Client: Which surface of the target does this minibinder cover? The target is a bacterial protein of the lactococcin 972 bacteriocin family.

Target sequence: MKKKFVSSCIASTILFGTLLGVTYKAEAATVHVAGGVWSHGIGKHYVWSYYSHNKRNHGSTAVGKYSSFSGVARPGVQSKASAPKAWGGNKTFYSLH

Starting binder: GENISIEEEPSPEMKKAFKKLMDLFKKHKLKGDSRKWSKKNRKEFEKILDEIVKIYKKEKAAQ

Consultant: It covers mostly beta strands. The binder's opening loop runs along target Gly89 to Thr92 and reaches Trp38 and His40. Its two helices lie over target Val63, Phe69, Lys91 and Phe93, while the loop between them forms backbone hydrogen bonds with target Ser67 and Phe69. All structures and binding effects here are computed estimates, with no experimental test behind them. Each variant edits the best binder so far, called the template.

Client: What happens with E7N and F25L together?

Consultant: Binder Glu7 rests against target Trp38 and hydrogen-bonds to His40, while binder Phe25 meets target Phe69. The variant is inferior by the score, so the template stays. The binder takes a different pose, in which Leu25 still reaches target Phe69 but Asn7 has no lasting partner. Either edit could be responsible.

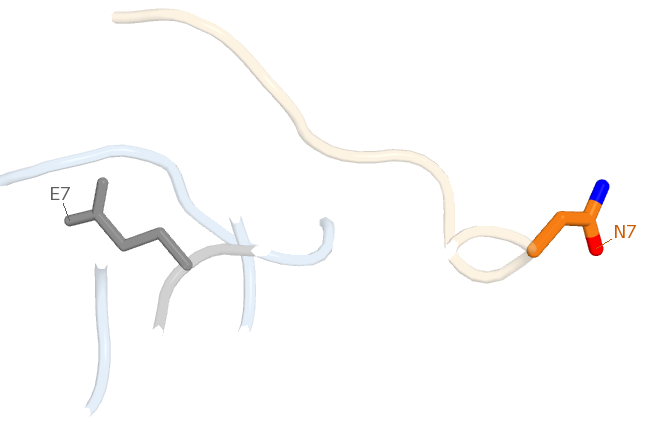
E7N, with the old binder laid onto the new pose; close-ups show old side chains in gray, new ones in orange and any target residues in blue. Dashes in these pictures mark polar contacts in a single prediction; some don't hold up in repeat predictions, and the text doesn't count them.

Client: And G1Y, at the binder's tip?

Consultant: Gly1 makes a backbone hydrogen bond with target Gly89. By the score this variant is level with the template, and it is not kept. Tyr1 hydrogen-bonds to target His40 and lies against Gly41, Ile42, Asn90 and Thr92. As the pose shifts, binder Glu2 gains contacts and binder Asn3 loses some, so the changes may cancel.

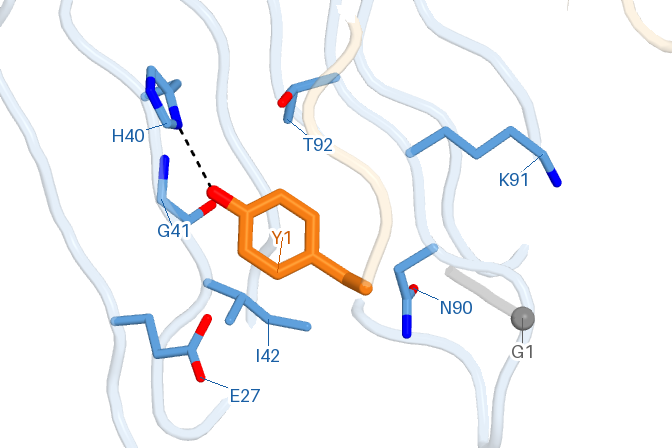
G1Y near target His40, Ile42, Asn90 and Thr92, with the old binder laid onto the new pose.

Client: What does L49V do in the second helix?

Consultant: Leu49 sits against target Val63, Lys91 and Phe93. Valine is superior by the score and enters the template. It keeps the contacts with target Lys91 and Phe93, while binder Phe45 now reaches target Thr61 and Val63. The shorter hydrophobic side chain probably leaves room for that neighboring ring to settle onto the sheet.

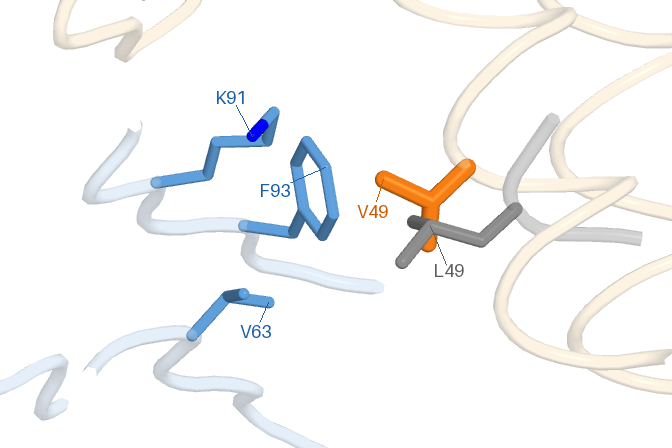
L49V beside target Val63, Lys91 and Phe93.

Client: How about D33N in the connecting loop?

Consultant: Asp33 leans on target Tyr66. The score is essentially unchanged, and aspartate stays. Asn33 touches the same ring, which suggests that this contact does not need a negative charge.

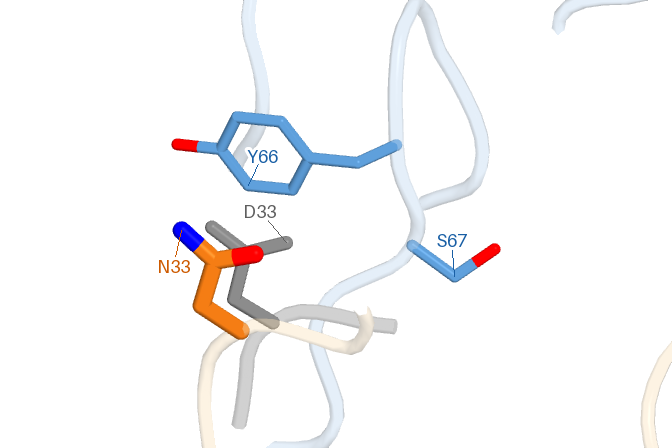
D33N beside target Tyr66 and Ser67.

Client: What comes of I52A?

Consultant: Ile52, in the second helix, contacts target Phe93. The score marks the variant as inferior, so isoleucine remains. Ala52 has no persistent contact, and the pose shifts. A lone methyl group is probably too short to cover the aromatic ring from this position.

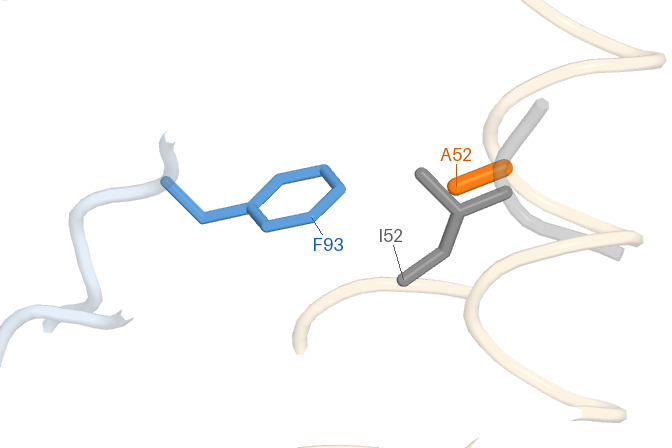
I52A with target Phe93.

Client: And S5Q in the opening loop?

Consultant: Ser5 only grazes target Trp38, His40 and Thr92. Glutamine proves inferior by the score and is dropped. It finds no stable partner, and the binder shifts. A small side chain may fit better where the loop runs close to the target, although such faint contacts leave the cause uncertain.

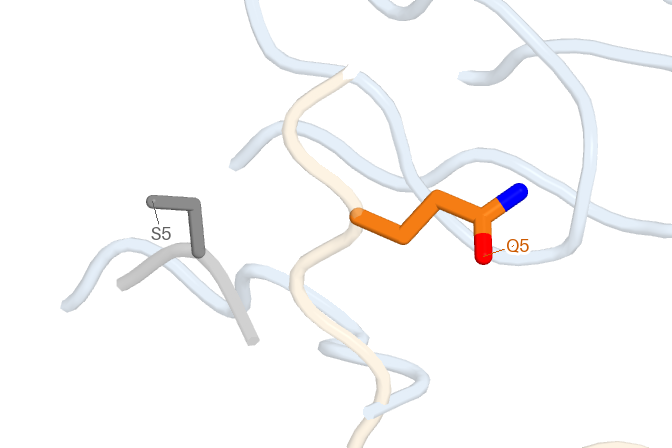
S5Q, with the old binder superimposed on the new pose.

Client: What about pairing I4M with Y56R?

Consultant: Binder Ile4 forms backbone hydrogen bonds with target Asn90 and Thr92, and binder Tyr56, in the second helix, brushes target Ser12. This pair is superior by the score, and both edits carry forward. Met4 keeps those bonds and adds side-chain contact with target Lys91 and Phe93, while Arg56 has no regular partner. Methionine's flexible, nonpolar reach is a plausible reason, but neither edit appears alone, so the credit cannot be assigned.

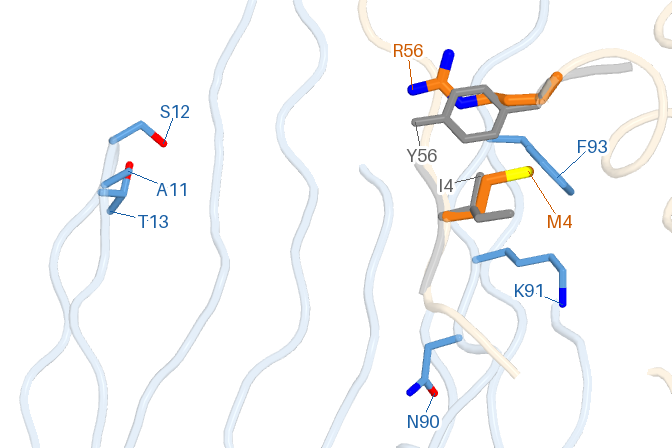
I4M and Y56R with target Ser12, Asn90, Lys91 and Phe93.

Client: How do L21I and R35I fare?

Consultant: Leu21, in the first helix, lightly touches target Phe93, and Arg35, in the connecting loop, lies against target Tyr66. The variant is far inferior by the score, and the template stands. No reliable pose emerges, so contacts cannot explain the result. Isoleucine branches close to the backbone and might disturb either the helix or the loop.

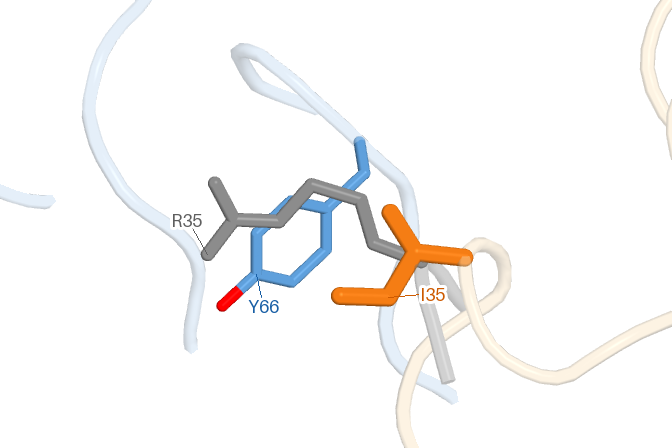
R35I with target Tyr66.

Client: What does E7Q do on its own?

Consultant: In this template, Glu7 touches target Val31, Trp38 and His40, with a hydrogen bond to the histidine. By the score, glutamine is inferior, and it is not adopted. Gln7 holds no steady contact, the pose shifts, and binder Met4 slips off target Lys91 and Phe93. Exchanging the carboxylate for an amide seems to alter how the loop sits.

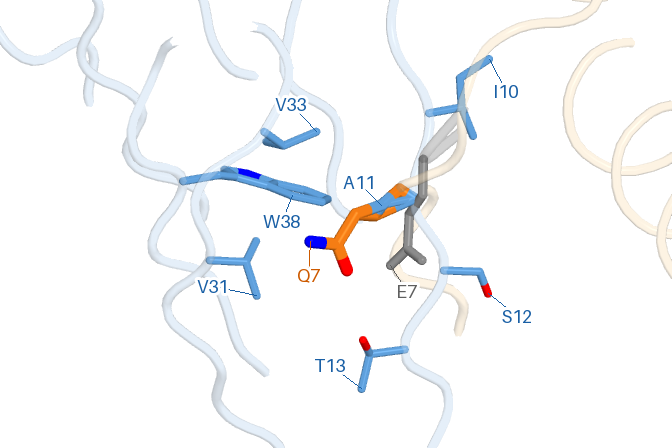
E7Q near target Ser12, Val31, Val33 and Trp38.

Client: And S5K combined with F18W?

Consultant: Binder Ser5 skims target Trp38, His40 and Thr92, while Phe18, in the binder's first helix, rests on target Phe93. The combination comes out far inferior by the score and is discarded. In a shifted pose, Lys5 lacks a lasting partner and Trp18 lies on target Tyr94 and Ser95. A long side chain at position 5 may again be unwelcome, though the larger ring could also contribute.

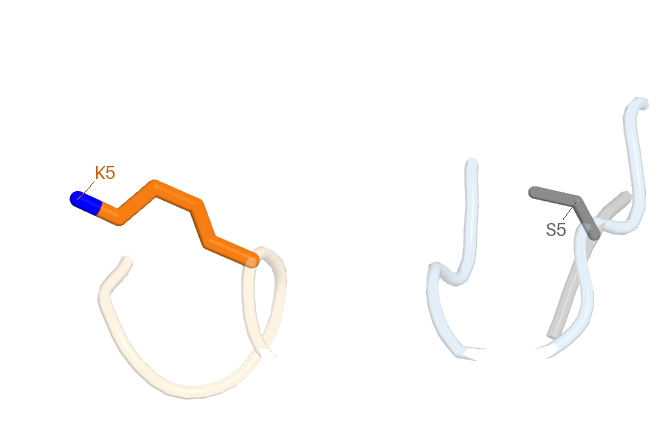
S5K, with the old binder overlaid on the new pose.

Client: What is the effect of I6F?

Consultant: Ile6 makes only glancing contact with target Trp38, Thr92 and Tyr94. The variant is inferior by the score, leaving the template as it is. Phe6 reaches target Phe93, but the pose moves and binder Met4 loses its packing against target Lys91 and Phe93. The new ring may compete with methionine for the same patch.

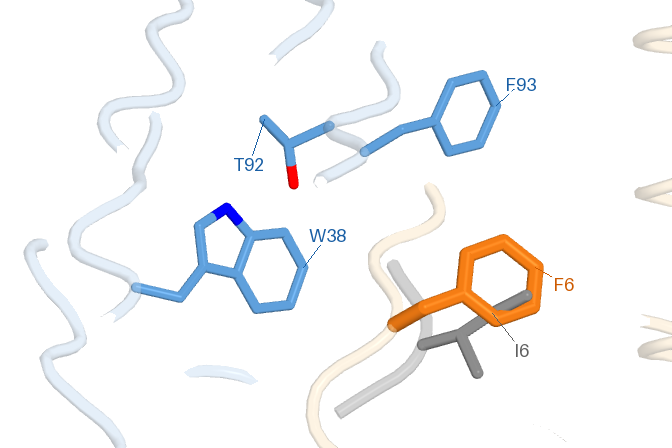
I6F beside target Trp38, Thr92 and Phe93.

Client: How does E7G compare?

Consultant: It removes the glutamate side chain that meets target Val31, Trp38 and His40. The score puts the variant about even with the template, which keeps Glu7. Gly7 merely brushes target Trp38 and Tyr94, and binder Met4 again leaves target Lys91 and Phe93. Those losses alone therefore cannot explain E7Q. Glycine may let the loop adapt in a way the amides cannot, but the contacts do not settle this.

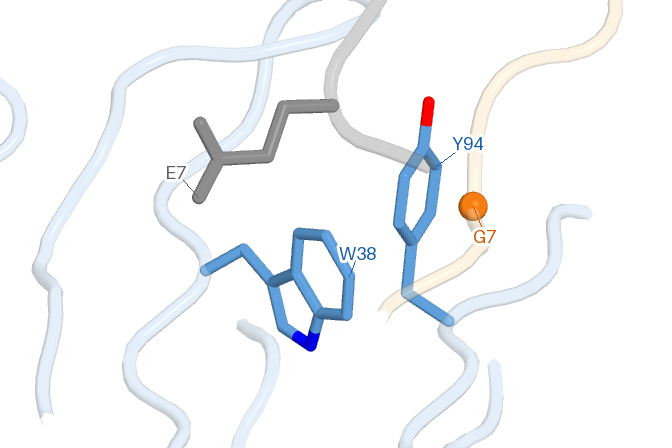
E7G near target Trp38 and Tyr94, with the old binder laid onto the new pose.

Client: What happens with V49E?

Consultant: Val49 nestles against target Lys91 and Phe93. Glutamate is far inferior by the score, so valine stays. Glu49 touches both residues and even forms a salt bridge with the lysine. Elsewhere, binder Phe18 moves from target Phe93 to Tyr94 and Ser95, and binder Pro10 meets target Ala34. Burying a charge beside an aromatic ring means stripping water from it, which probably costs more than the salt bridge returns.

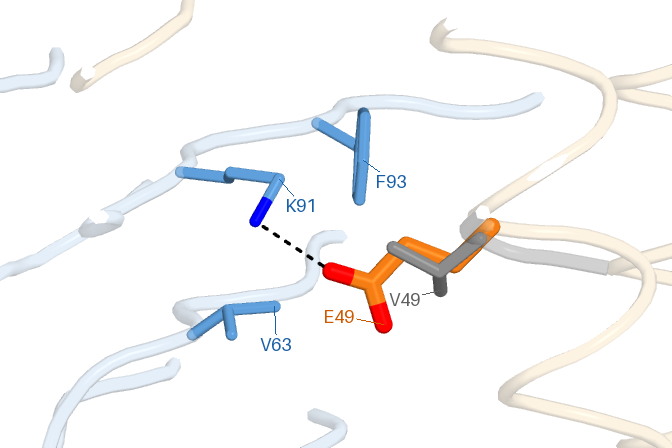
V49E beside target Val63, Lys91 and Phe93.

Client: And M22A in the first helix?

Consultant: Met22 lies across target Ser95 and His97. By the score the variant is superior, and it becomes the template. Ala22 retains only the histidine contact, but binder Ser5, Glu9 and Phe18 gain contacts with target Trp38, Val33 and Tyr94, respectively. Removing bulk here plausibly lets other parts of the binder sit closer.

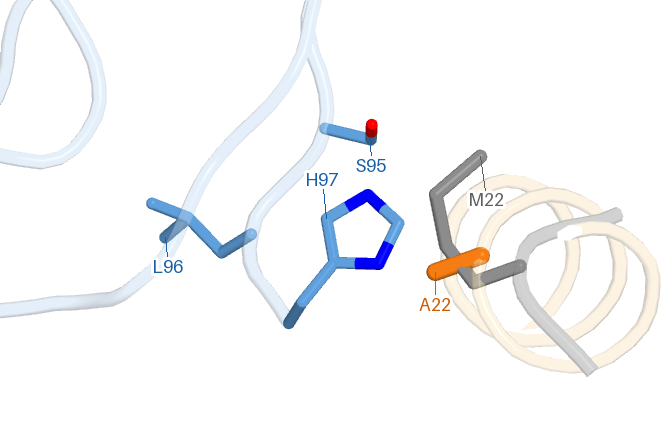
M22A beside target Ser95, Leu96 and His97.

Client: What does G1H change?

Consultant: Gly1 has its backbone hydrogen bond to target Gly89. The result is roughly a tie by the score, and glycine is retained. His1 preserves that bond and adds contact with target Trp87. As with tyrosine, extra contact at the tip seems to bring little, perhaps because chain ends tend to be mobile.

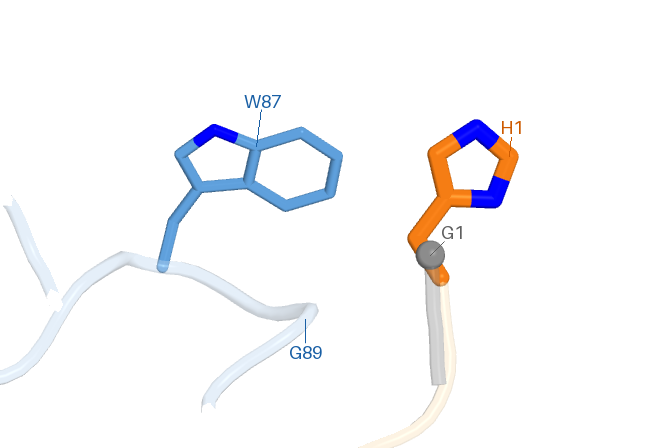
G1H with target Trp87 and Gly89.

Client: How about F25Y with D33Q?

Consultant: Binder Phe25 touches target Phe69 and His97, and binder Asp33 touches target Tyr66. The score hardly moves, so neither edit is carried forward. Both new residues keep those contacts, Tyr25 adds a hydrogen bond to target Thr61, and binder Leu21 settles against target Phe93. The hydroxyl may simply trade a bond to water for one to the target.

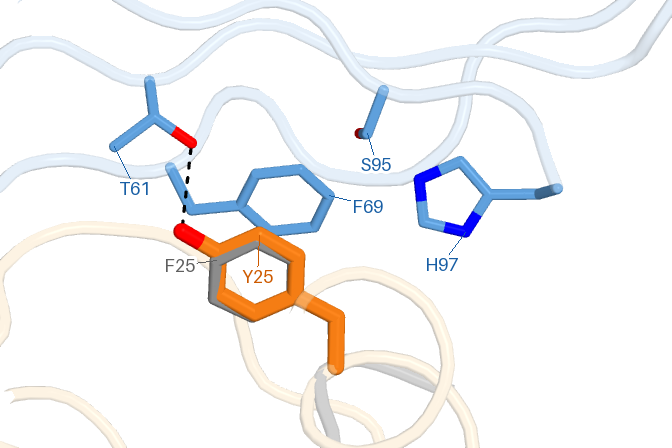
F25Y among target Thr61, Phe69, Ser95 and His97.

Client: What do N3T and I6F do together?

Consultant: Binder Asn3 lies against target Ile42 and Asn90, hydrogen-bonding to the Asn90 side chain and the backbone of Gly89 and Asn90. Binder Ile6 grazes target Trp38 and Tyr94. This variant is far inferior by the score and is set aside. Thr3 makes only faint contacts, and Phe6 again meets target Phe93. Binder Met4 loses its packing and binder Gly1 its backbone bond. Losing asparagine's hydrogen bonds probably adds to the cost of I6F, though N3T is never seen alone.

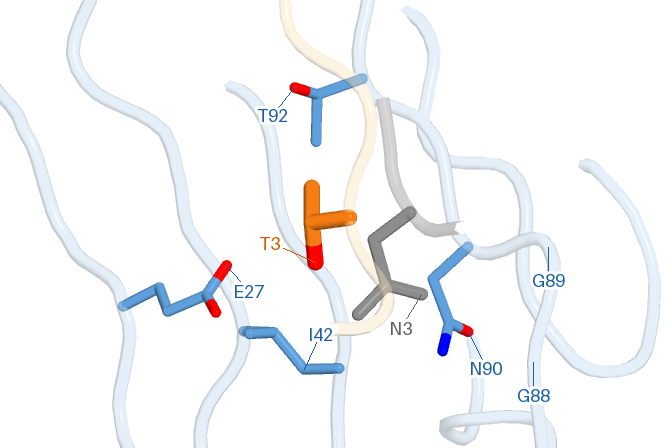
N3T near target Glu27, Ile42, Gly89, Asn90 and Thr92.

Client: And P10K?

Consultant: Pro10, in the opening loop, is in marginal contact with target Val33 and Tyr94. Lysine is far inferior by the score, so proline stays. Lys10 finds no steady partner, and the loop rearranges. Binder Ile6 gains a backbone bond with target Thr92, but binder Met4 leaves target Lys91 and Phe93, and binder Glu7 leaves target Val31. Proline's rigid ring may hold the loop in shape for its neighbors.

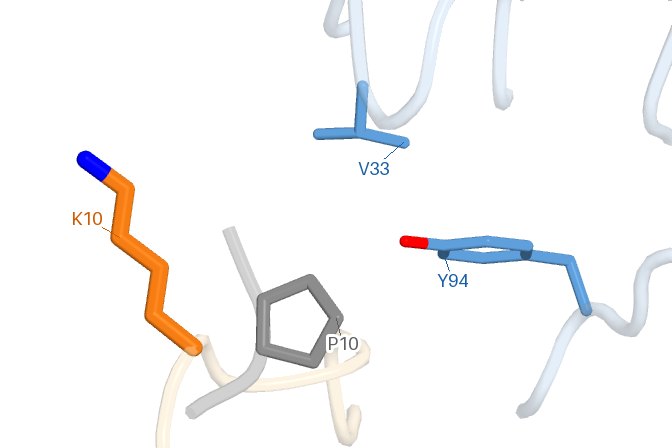
P10K with target Val33 and Tyr94.

Client: Which design is best overall?

Consultant: The template carrying I4M, M22A, L49V and Y56R. It is far superior to the starting binder by the score, and its interface is predicted with confidence.

Final binder: GENMSIEEEPSPEMKKAFKKLADLFKKHKLKGDSRKWSKKNRKEFEKIVDEIVKIRKKEKAAQ

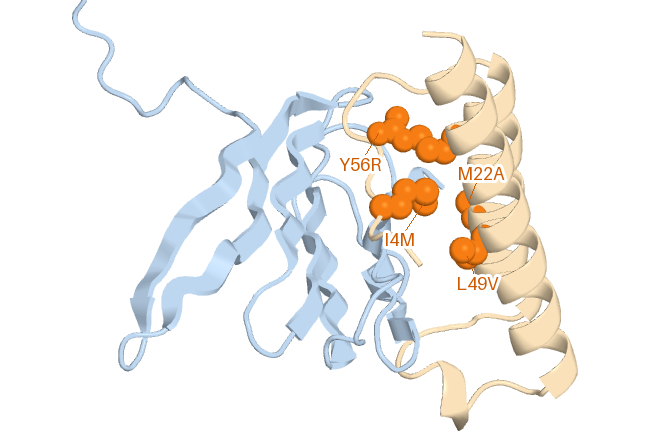
The whole final complex, with the target pale blue, the binder pale orange and side chains that differ from the start as orange spheres.

Client: So what does this target want from a binder?

Consultant: The predictions favor backbone pairing at two places: binder Met4 with target Asn90 and Thr92, and binder Gly32 and Ser34 with target Phe69 and Ser67. In the binder's opening loop, they favor a small serine at 5, isoleucine over phenylalanine at 6 and proline at 10. A hydrogen-bonding asparagine at 3 and a flexible methionine at 4 also look useful, though that evidence comes from paired edits.

On the helices, they favor nonpolar side chains of fitted size. Binder Phe45, a compact Val49 and a full-length Ile52 cover the patch around target Val63, Lys91 and Phe93. A small Ala22 suits the spot beside target His97, and an aromatic ring at binder position 25 covers target Phe69. Binder positions 1 and 33 tolerate the changes tried without benefiting.

For predicted binding, the things to avoid are a negative charge at binder position 49, trimming 52 to alanine, long side chains at 5, an amide at 7, and the pairing of L21I with R35I. A new contact is worth judging by what it displaces elsewhere, since the predictions here sometimes favor a smaller side chain over one that touches more of the target.